Scientist: The site on signal peptidase I from Mycoplasmopsis columboralis mixes greasy side chains, charged lysines and strand backbone that needs hydrogen-bond partners. How can a nanobody accommodate them all?

The target sequence, possibly a single domain, is: MLPTFKNKENYLIWKTKNVSVGDVIVFSKSDHVVIKKIVAGPHDVIEISENKILVNSIDISEYFIFDNLKQDHLQIKVPEDKYFVLGTNLPKSIDSRSFGFLTQQDIIGKIMFKVS

The starting nanobody is: QVQLVETGGGLVQAGGSLRLSCAASGRTFSRLFVAWFRQAPGTEREFVALIITSGRTVYADSVKGRFVISRDNDKNMAYLQMNSLKSEDTAIYYCGAPRPRSRFIYLDENNFDYWGQGTQVTVSS

The predicted pose of the binder on its target:
């Protein structure tokens, strides 16, 4: 397992609350700036198991690392004005599976691209 | 460390074009991110366009498809080609460059440390 080398990765951030499913966003959590991907938005149904992620019955599992993931089966309908976020390395990510939904107010901005 | 100077502003009719230039001096230009911001009277500086070291670009929605940012590293220049100009494009245009301080570079004026003096663009109807 490689530690994250934050000083080697620089990100260009558009400060905005206007975000969509598929965006990689920046938000504040417990005095830390956190980066996660929005995988589901208002009224979407997300299903997560140890080897599969479906959003509105579309399989998006290929974008994630499961790596012996211990995960109870979840099926969640995302409420109005809320977002469900995941990290790509599911066993090591603390994301909406743990802390629940984000609102627009939680969001600092979206990553346009990595610049280093 | 870095000095920036804008040129190319002026008066232009709606629908017309202008090309702004940003000349940079000091440290290696090829390592800079260069942005254009603009400021109309009574407003804060708003982001217009960015070009990073790799040549990738970002545009504000209000200018997408009309403005093109580019760079010439050999001449230490960045350019903003402004086409299909509208009266709402009237502003003082500034080129700016951020100073890297963290792994996050935000596209707002507070993240930019180096600025030119600005060049006025006036679009008449």

Colleague: All structures and binding outcomes here are computed, not measured. Numbering is sequential along each chain, not an antibody scheme. The binder's CDR3 loop pairs backbone to backbone with target Tyr11 and Ile13, while CDR1, CDR2 and the framework lie against neighbouring hydrophobic residues. Each candidate is compared with the current lead, initially this design.

Scientist: Binder Arg56, in CDR2, rests against target Phe113. Is binding diminished in the R56G variant?

Colleague: Yes, it is predicted to be, and no reliable pose emerges. In this setting, the arginine's contact with the ring may help seat CDR2.

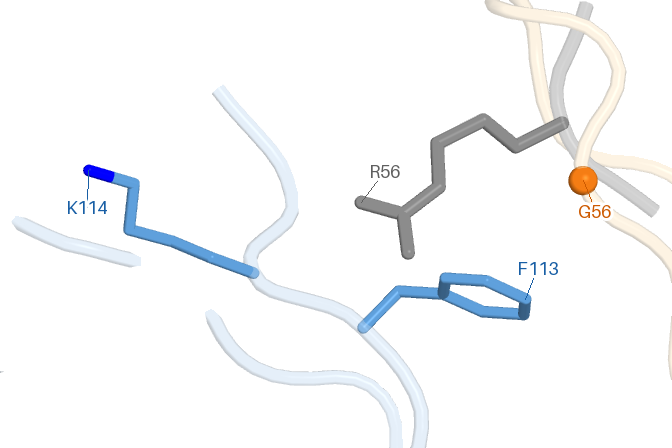
R56G near target Phe113 and Lys114, with the old side chain gray, the new residue orange and the target blue. Here and below, any dashes link polar atoms that lie close in one sampled model; the text follows the consensus of the predictions, so the two can differ.

Scientist: Binder Thr57, next door, only grazes target Phe113. What would you anticipate from T57R?

Colleague: Essentially no change in predicted binding. The arginine finds no lasting partner, so it probably adds little. The current lead stays.

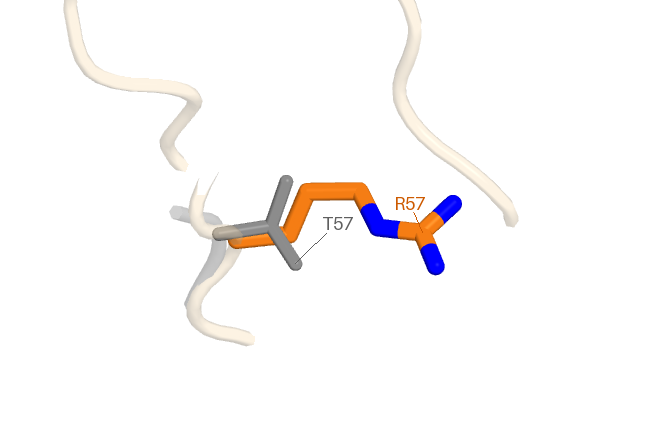
T57R, with no target residue close enough to draw.

Scientist: Binder Phe33, in CDR1, touches target Val115. In CDR3, Ile105 and Leu107 pair with the target strand and contact its Leu12, with Leu107 also reaching Trp14. How does F33L/I105M/L107F alter the interaction?

Colleague: The modelled interaction is diminished, and the placement becomes uncertain. All remain hydrophobic, so shape may matter, but no single edit can be blamed.

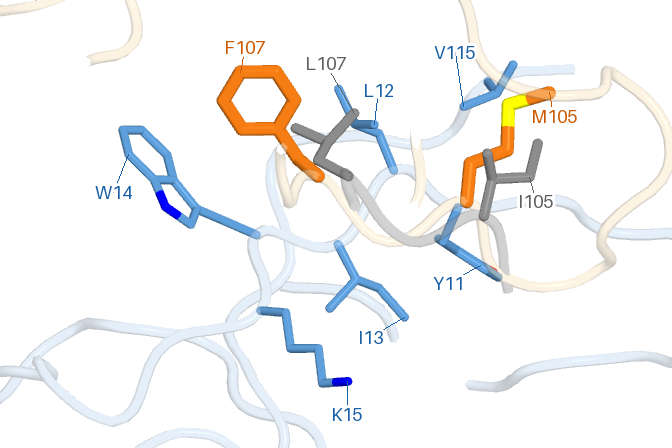
L107F and I105M among target Leu12, Ile13 and Trp14.

Scientist: Besides Arg56 on target Phe113, the binder has Ser102 brushing target Asn10 and Tyr106 against target Ile13 and Lys15, both in CDR3. Does R56L/S102T/Y106V diminish binding?

Colleague: Yes, according to the prediction. Without a dependable pose, contacts cannot explain why.

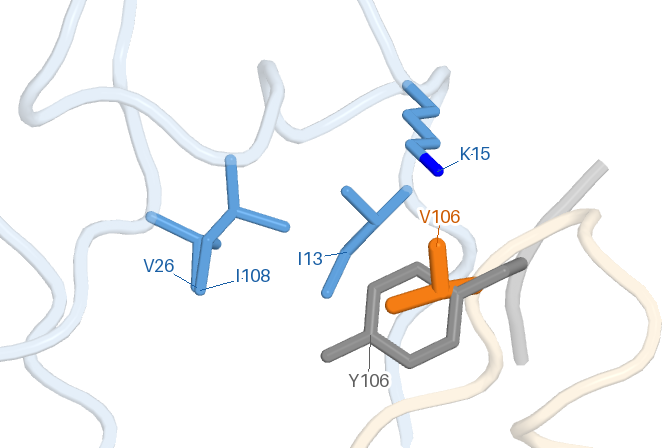
Y106V near target Ile13, Lys15 and Val26.

Scientist: Binder Arg103, in CDR3, touches target Lys6 and pairs with Tyr11's backbone. Binder Tyr106 meets target Ile13 and Lys15, and binder Asp108 forms a salt bridge with that lysine. What would you expect from R103T/Y106F/D108M?

Colleague: A predicted decline, with no clear docking arrangement. Removing the lysine's acidic partner could contribute, although the edits are not separated.

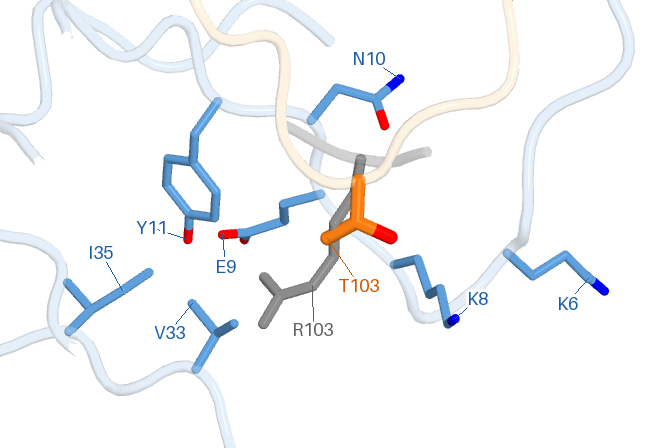
R103T near target Lys6, Glu9 and Tyr11.

Scientist: Binder Phe104, in CDR3, nestles among target Tyr11, Ile13, Val33 and Ile35. State how F104V alters the interaction.

Colleague: It is computed to weaken, and the pose is unresolved. Valine is probably too small to fill this hydrophobic hollow.

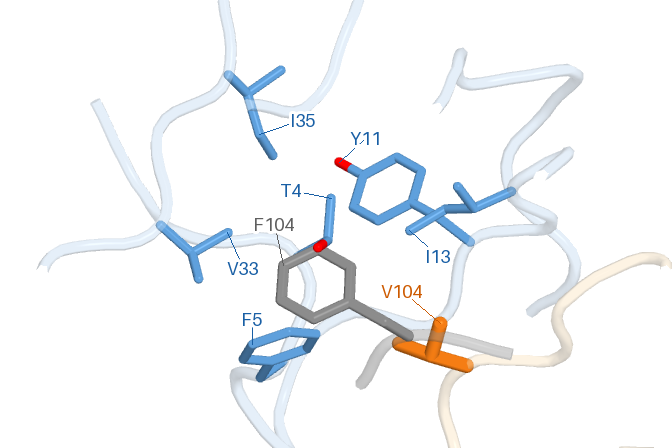
F104V amid target Tyr11, Ile13, Val33 and Ile35.

Scientist: Binder Ile105, Tyr106 and Leu107 run along the target strand from Tyr11 to Lys15. Is binding diminished in I105Y/Y106V/L107Y?

Colleague: Yes, predicted binding drops, with no trustworthy placement. Rings at 105 and 107 might crowd the paired strands, though the valine could also be responsible.

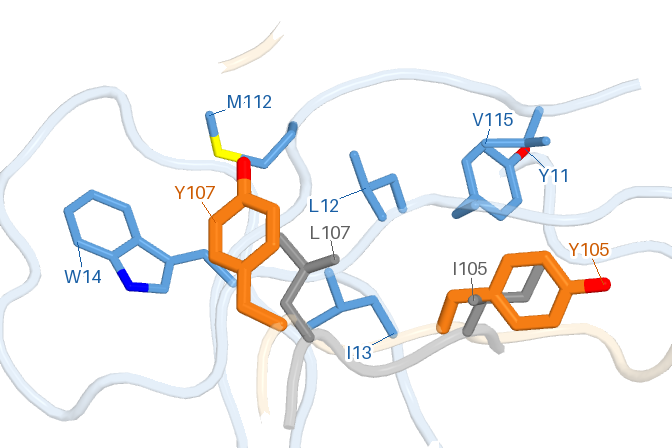
L107Y and I105Y beside target Tyr11, Leu12 and Trp14.

Scientist: Binder Ser102 hardly reaches target Asn10. If you tried S102R, what would you anticipate?

Colleague: A decline in modelled binding, without a settled pose. So faint a contact doesn't explain it; perhaps the loop accommodates a long, charged side chain poorly here.

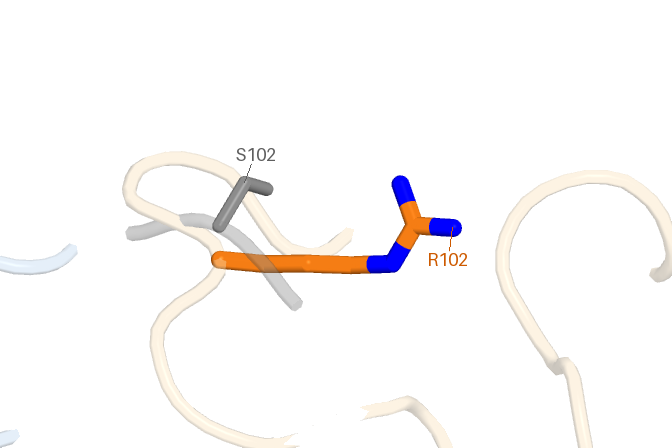
S102R, with no target residue within drawing range.

Scientist: Binder Tyr106 lies on target Ile13 and Lys15, Leu107 lies on target Leu12 and Trp14, and Asn111, also in CDR3, has no regular partner. How does Y106G/L107I/N111D alter the interaction?

Colleague: The predicted interaction is enhanced, and this candidate becomes the current lead. Binder Asp111 takes over the salt bridge to target Lys15 from Asp108. Gly106 only skims the strand, while Ile107 keeps the Leu12 and Trp14 contacts but not the backbone bond to Ile13. Binder Ile105 loses target Leu12, yet Phe104 now also reaches target Val26 and Ile111. Removing the tyrosine may let the loop settle deeper, but credit belongs to the set.

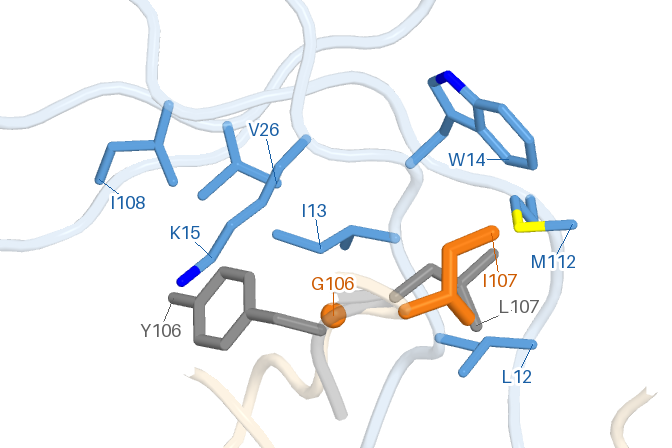
L107I and Y106G along target Leu12, Ile13, Trp14 and Lys15.

Scientist: Binder Phe33 still leans on target Val115. Does F33G diminish binding?

Colleague: Yes, that is the prediction, and the docking is uncertain. Deleting the ring plausibly leaves a gap or loosens the support for nearby loops.

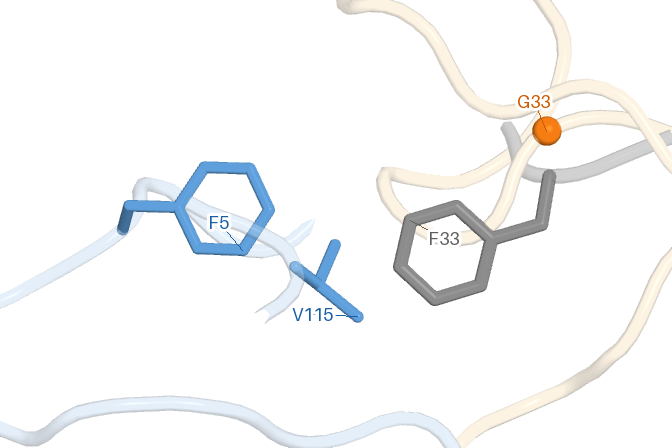
F33G laid onto the earlier design's pose, near target Phe5 and Val115.

Scientist: Binder Phe104 now contacts target Tyr11, Ile13, Val26, Val33, Ile35 and Ile111. What would you expect of F104D?

Colleague: A steep predicted decline, with no credible pose. Burying a carboxylate among greasy side chains costs it its water. Together with the valine result, this suggests the hollow needs both bulk and hydrophobicity.

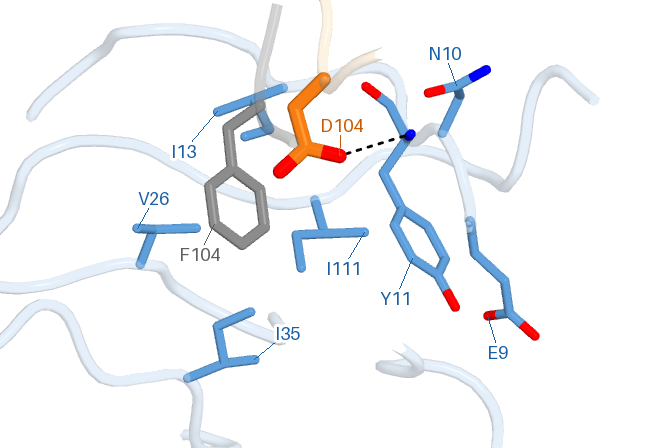
F104D surrounded by target Tyr11, Ile13, Val26, Ile35 and Ile111.

Scientist: Binder Leu32, in CDR1, has no steady contact, Arg56 rests on target Phe113, and Arg103 hydrogen-bonds to the backbone of target Glu9 and Tyr11. State the effect of L32F/R56P/R103L.

Colleague: The modelled interaction is greatly diminished, and no pose is convincing. Leucine cannot donate side-chain hydrogen bonds, and proline may distort CDR2; either could matter.

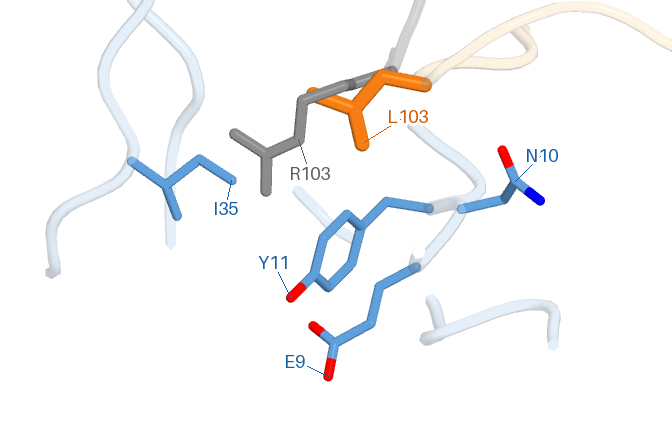
R103L beside target Glu9, Asn10 and Tyr11.

Scientist: Binder Arg31, in CDR1, has no consistent partner, Ile105 pairs with target Tyr11 and Ile13, and Asp111 bridges to target Lys15. Is binding diminished in R31T/I105V/D111E?

Colleague: Yes, it is expected to be. Yet Val105 keeps the pairing, Glu111 keeps the bridge and presses against the lysine, and Thr31 stays uninvolved. Binder Leu32 even gains target Asn10. The contacts don't account for the loss.

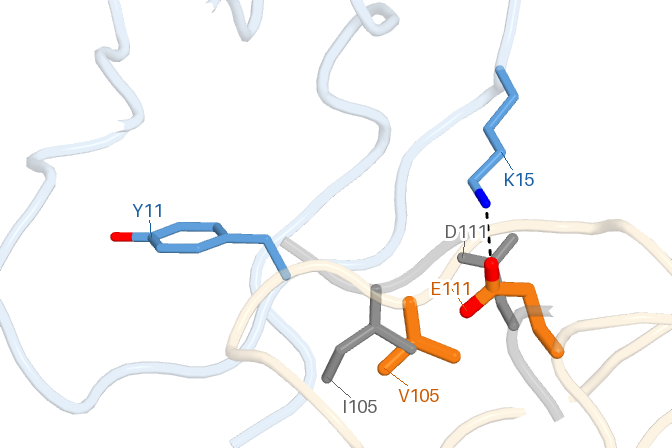
I105V and D111E with target Tyr11 and Lys15.

Scientist: Binder Ser54 in CDR2 and Pro98 in CDR3 make no stable contact, and Asp108 now just brushes target Lys15. What would you anticipate from S54K/P98V/D108R?

Colleague: A predicted improvement, making this the current lead. Lys54 grazes target Ser116, Val98 stays off the target, and Arg108 lies against Lys15 despite their like charges. Binder Ser102 gains a backbone hydrogen bond to target Asn10, and Ile105 regains target Leu12. Nearby Asp111 may offset the repulsion while the loop adjusts, but no edit is isolated.

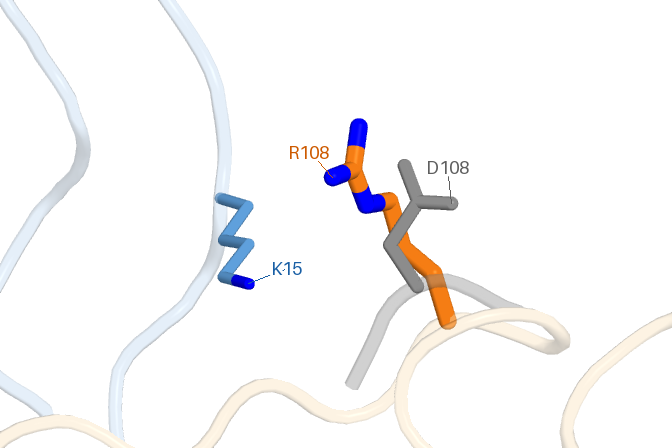
D108R beside target Lys15.

Scientist: In CDR3, binder Pro100 has no lasting contact, Gly106 skims target Ile13 and Lys15, and Arg108 lies on that lysine. How does P100R/G106Y/R108D alter the interaction?

Colleague: It is sharply diminished in the prediction, with no reliable placement. The starting residues at 106 and 108 may no longer suit the loop, or losing the proline may disturb its shape.

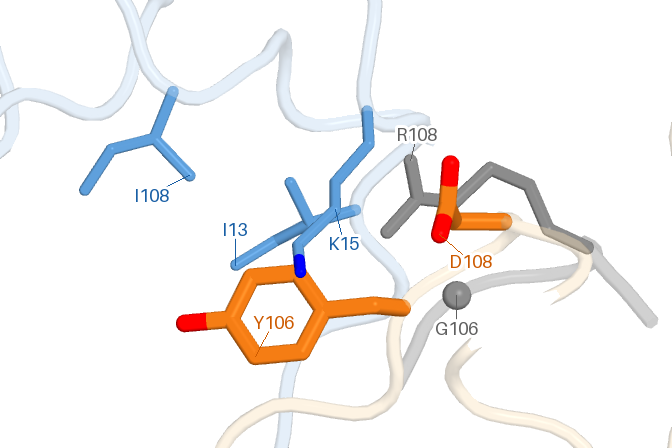
G106Y and R108D near target Ile13 and Lys15.

Scientist: Binder Arg56 still sits against target Phe113. Is binding diminished by R56G in the current lead?

Colleague: No; it is predicted to be enhanced, and this candidate becomes the current lead. Gly56 lightly touches target Val115 and Ser116. Binder Phe47, in the framework, and Val58, in CDR2, gain target Leu12, and binder Phe33 moves from Val115 to Asn10. Val58 loses target Met112, and Ser102 loses its bond to Asn10. The same edit was unfavorable in the starting design, so the intervening edits presumably allow a seating that benefits from a small, flexible residue here.

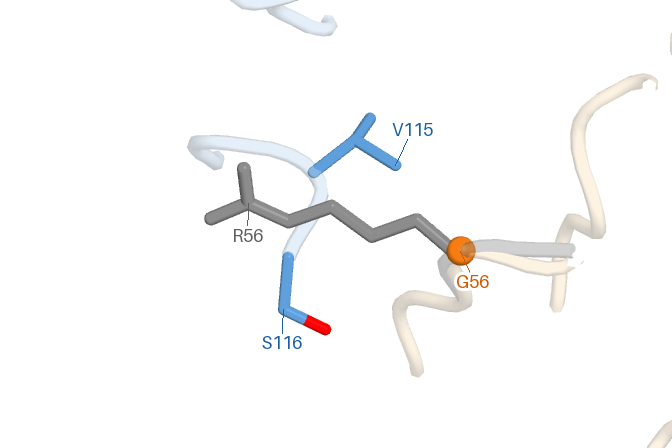
R56G near target Val115 and Ser116, with the old binder laid onto the new pose.

Scientist: Binder Phe33 now meets target Asn10. Arg103 contacts target Lys8 and Asn10 and pairs with Tyr11, while Ile105 pairs with the strand and touches target Leu12. What would you expect from F33T/R103F/I105V?

Colleague: A large decline in computed binding, with the pose undetermined. Smaller side chains at 33 and 105 may leave gaps, and phenylalanine may suit the target's polar loop poorly.

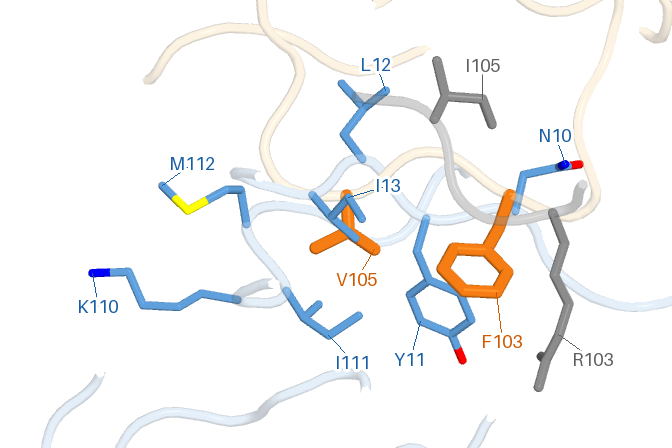
R103F and I105V laid onto the earlier design's pose, near target Asn10, Tyr11 and Leu12.

Scientist: Binder Ile52, in CDR2, rests on target Val115, and Arg103 has the contacts just described. Arg108 lies on target Trp14 and hydrogen-bonds to Lys15's backbone. State how I52K/R103F/R108G alters the interaction.

Colleague: The predicted interaction is much diminished, and the binder shifts. Lys52 leaves Val115 and merely grazes target Glu9 and Asn10. Phe103 keeps only the backbone pairing, Gly108 has no steady contact, and binder Ile107 stops packing against target Ile13. Backbone pairing apparently cannot make up for those lost side-chain contacts.

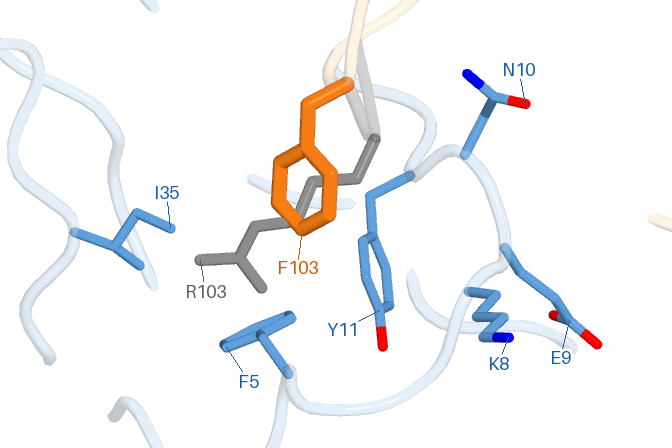
R103F near target Lys8, Glu9, Asn10 and Tyr11.

Scientist: Which design comes out best overall?

Colleague: The one carrying S54K/R56G/P98V/Y106G/L107I/D108R/N111D. It is predicted to bind far better than the start, with moderate confidence in the interface.

Its sequence is: QVQLVETGGGLVQAGGSLRLSCAASGRTFSRLFVAWFRQAPGTEREFVALIITKGGTVYADSVKGRFVISRDNDKNMAYLQMNSLKSEDTAIYYCGAVRPRSRFIGIRENDFDYWGQGTQVTVSS

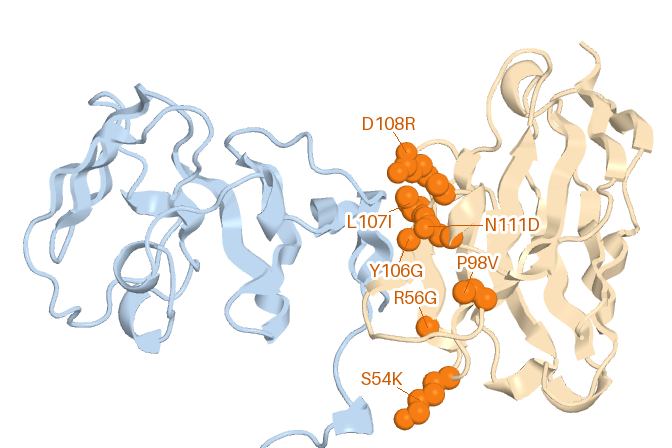
The final complex, with the target pale blue, the binder pale orange and side chains that differ from the start as orange spheres.

Scientist: What does this target want from a binder?

Colleague: The predictions favor a CDR3 whose residues 103, 105 and 107 pair with the backbone of target Tyr11 and Ile13. A large hydrophobic ring at binder 104 fills the adjoining hollow, and isoleucines at 105 and 107 cover target Leu12, with 107 extending to Trp14, Met112 and Phe113. Binder Phe47, Ile52 and Val58 continue that greasy surface across target Leu12, Phe113 and Val115, while Phe33 meets Asn10.

At the polar edges, they favor binder Arg103 against the target's loop, Asp111 opposite target Lys15, and Arg108 along Trp14, although these preferences rest on combined edits. Glycine at 106 accompanies the better designs, and glycine at 56 helps only alongside the other retained edits.

The predictions argue against shrinking or charging Phe104, stripping Phe33, or putting arginine at 102. More tentatively, they suggest avoiding aromatic rings at 105 and 107, a charge at 52, and the loss of Arg103.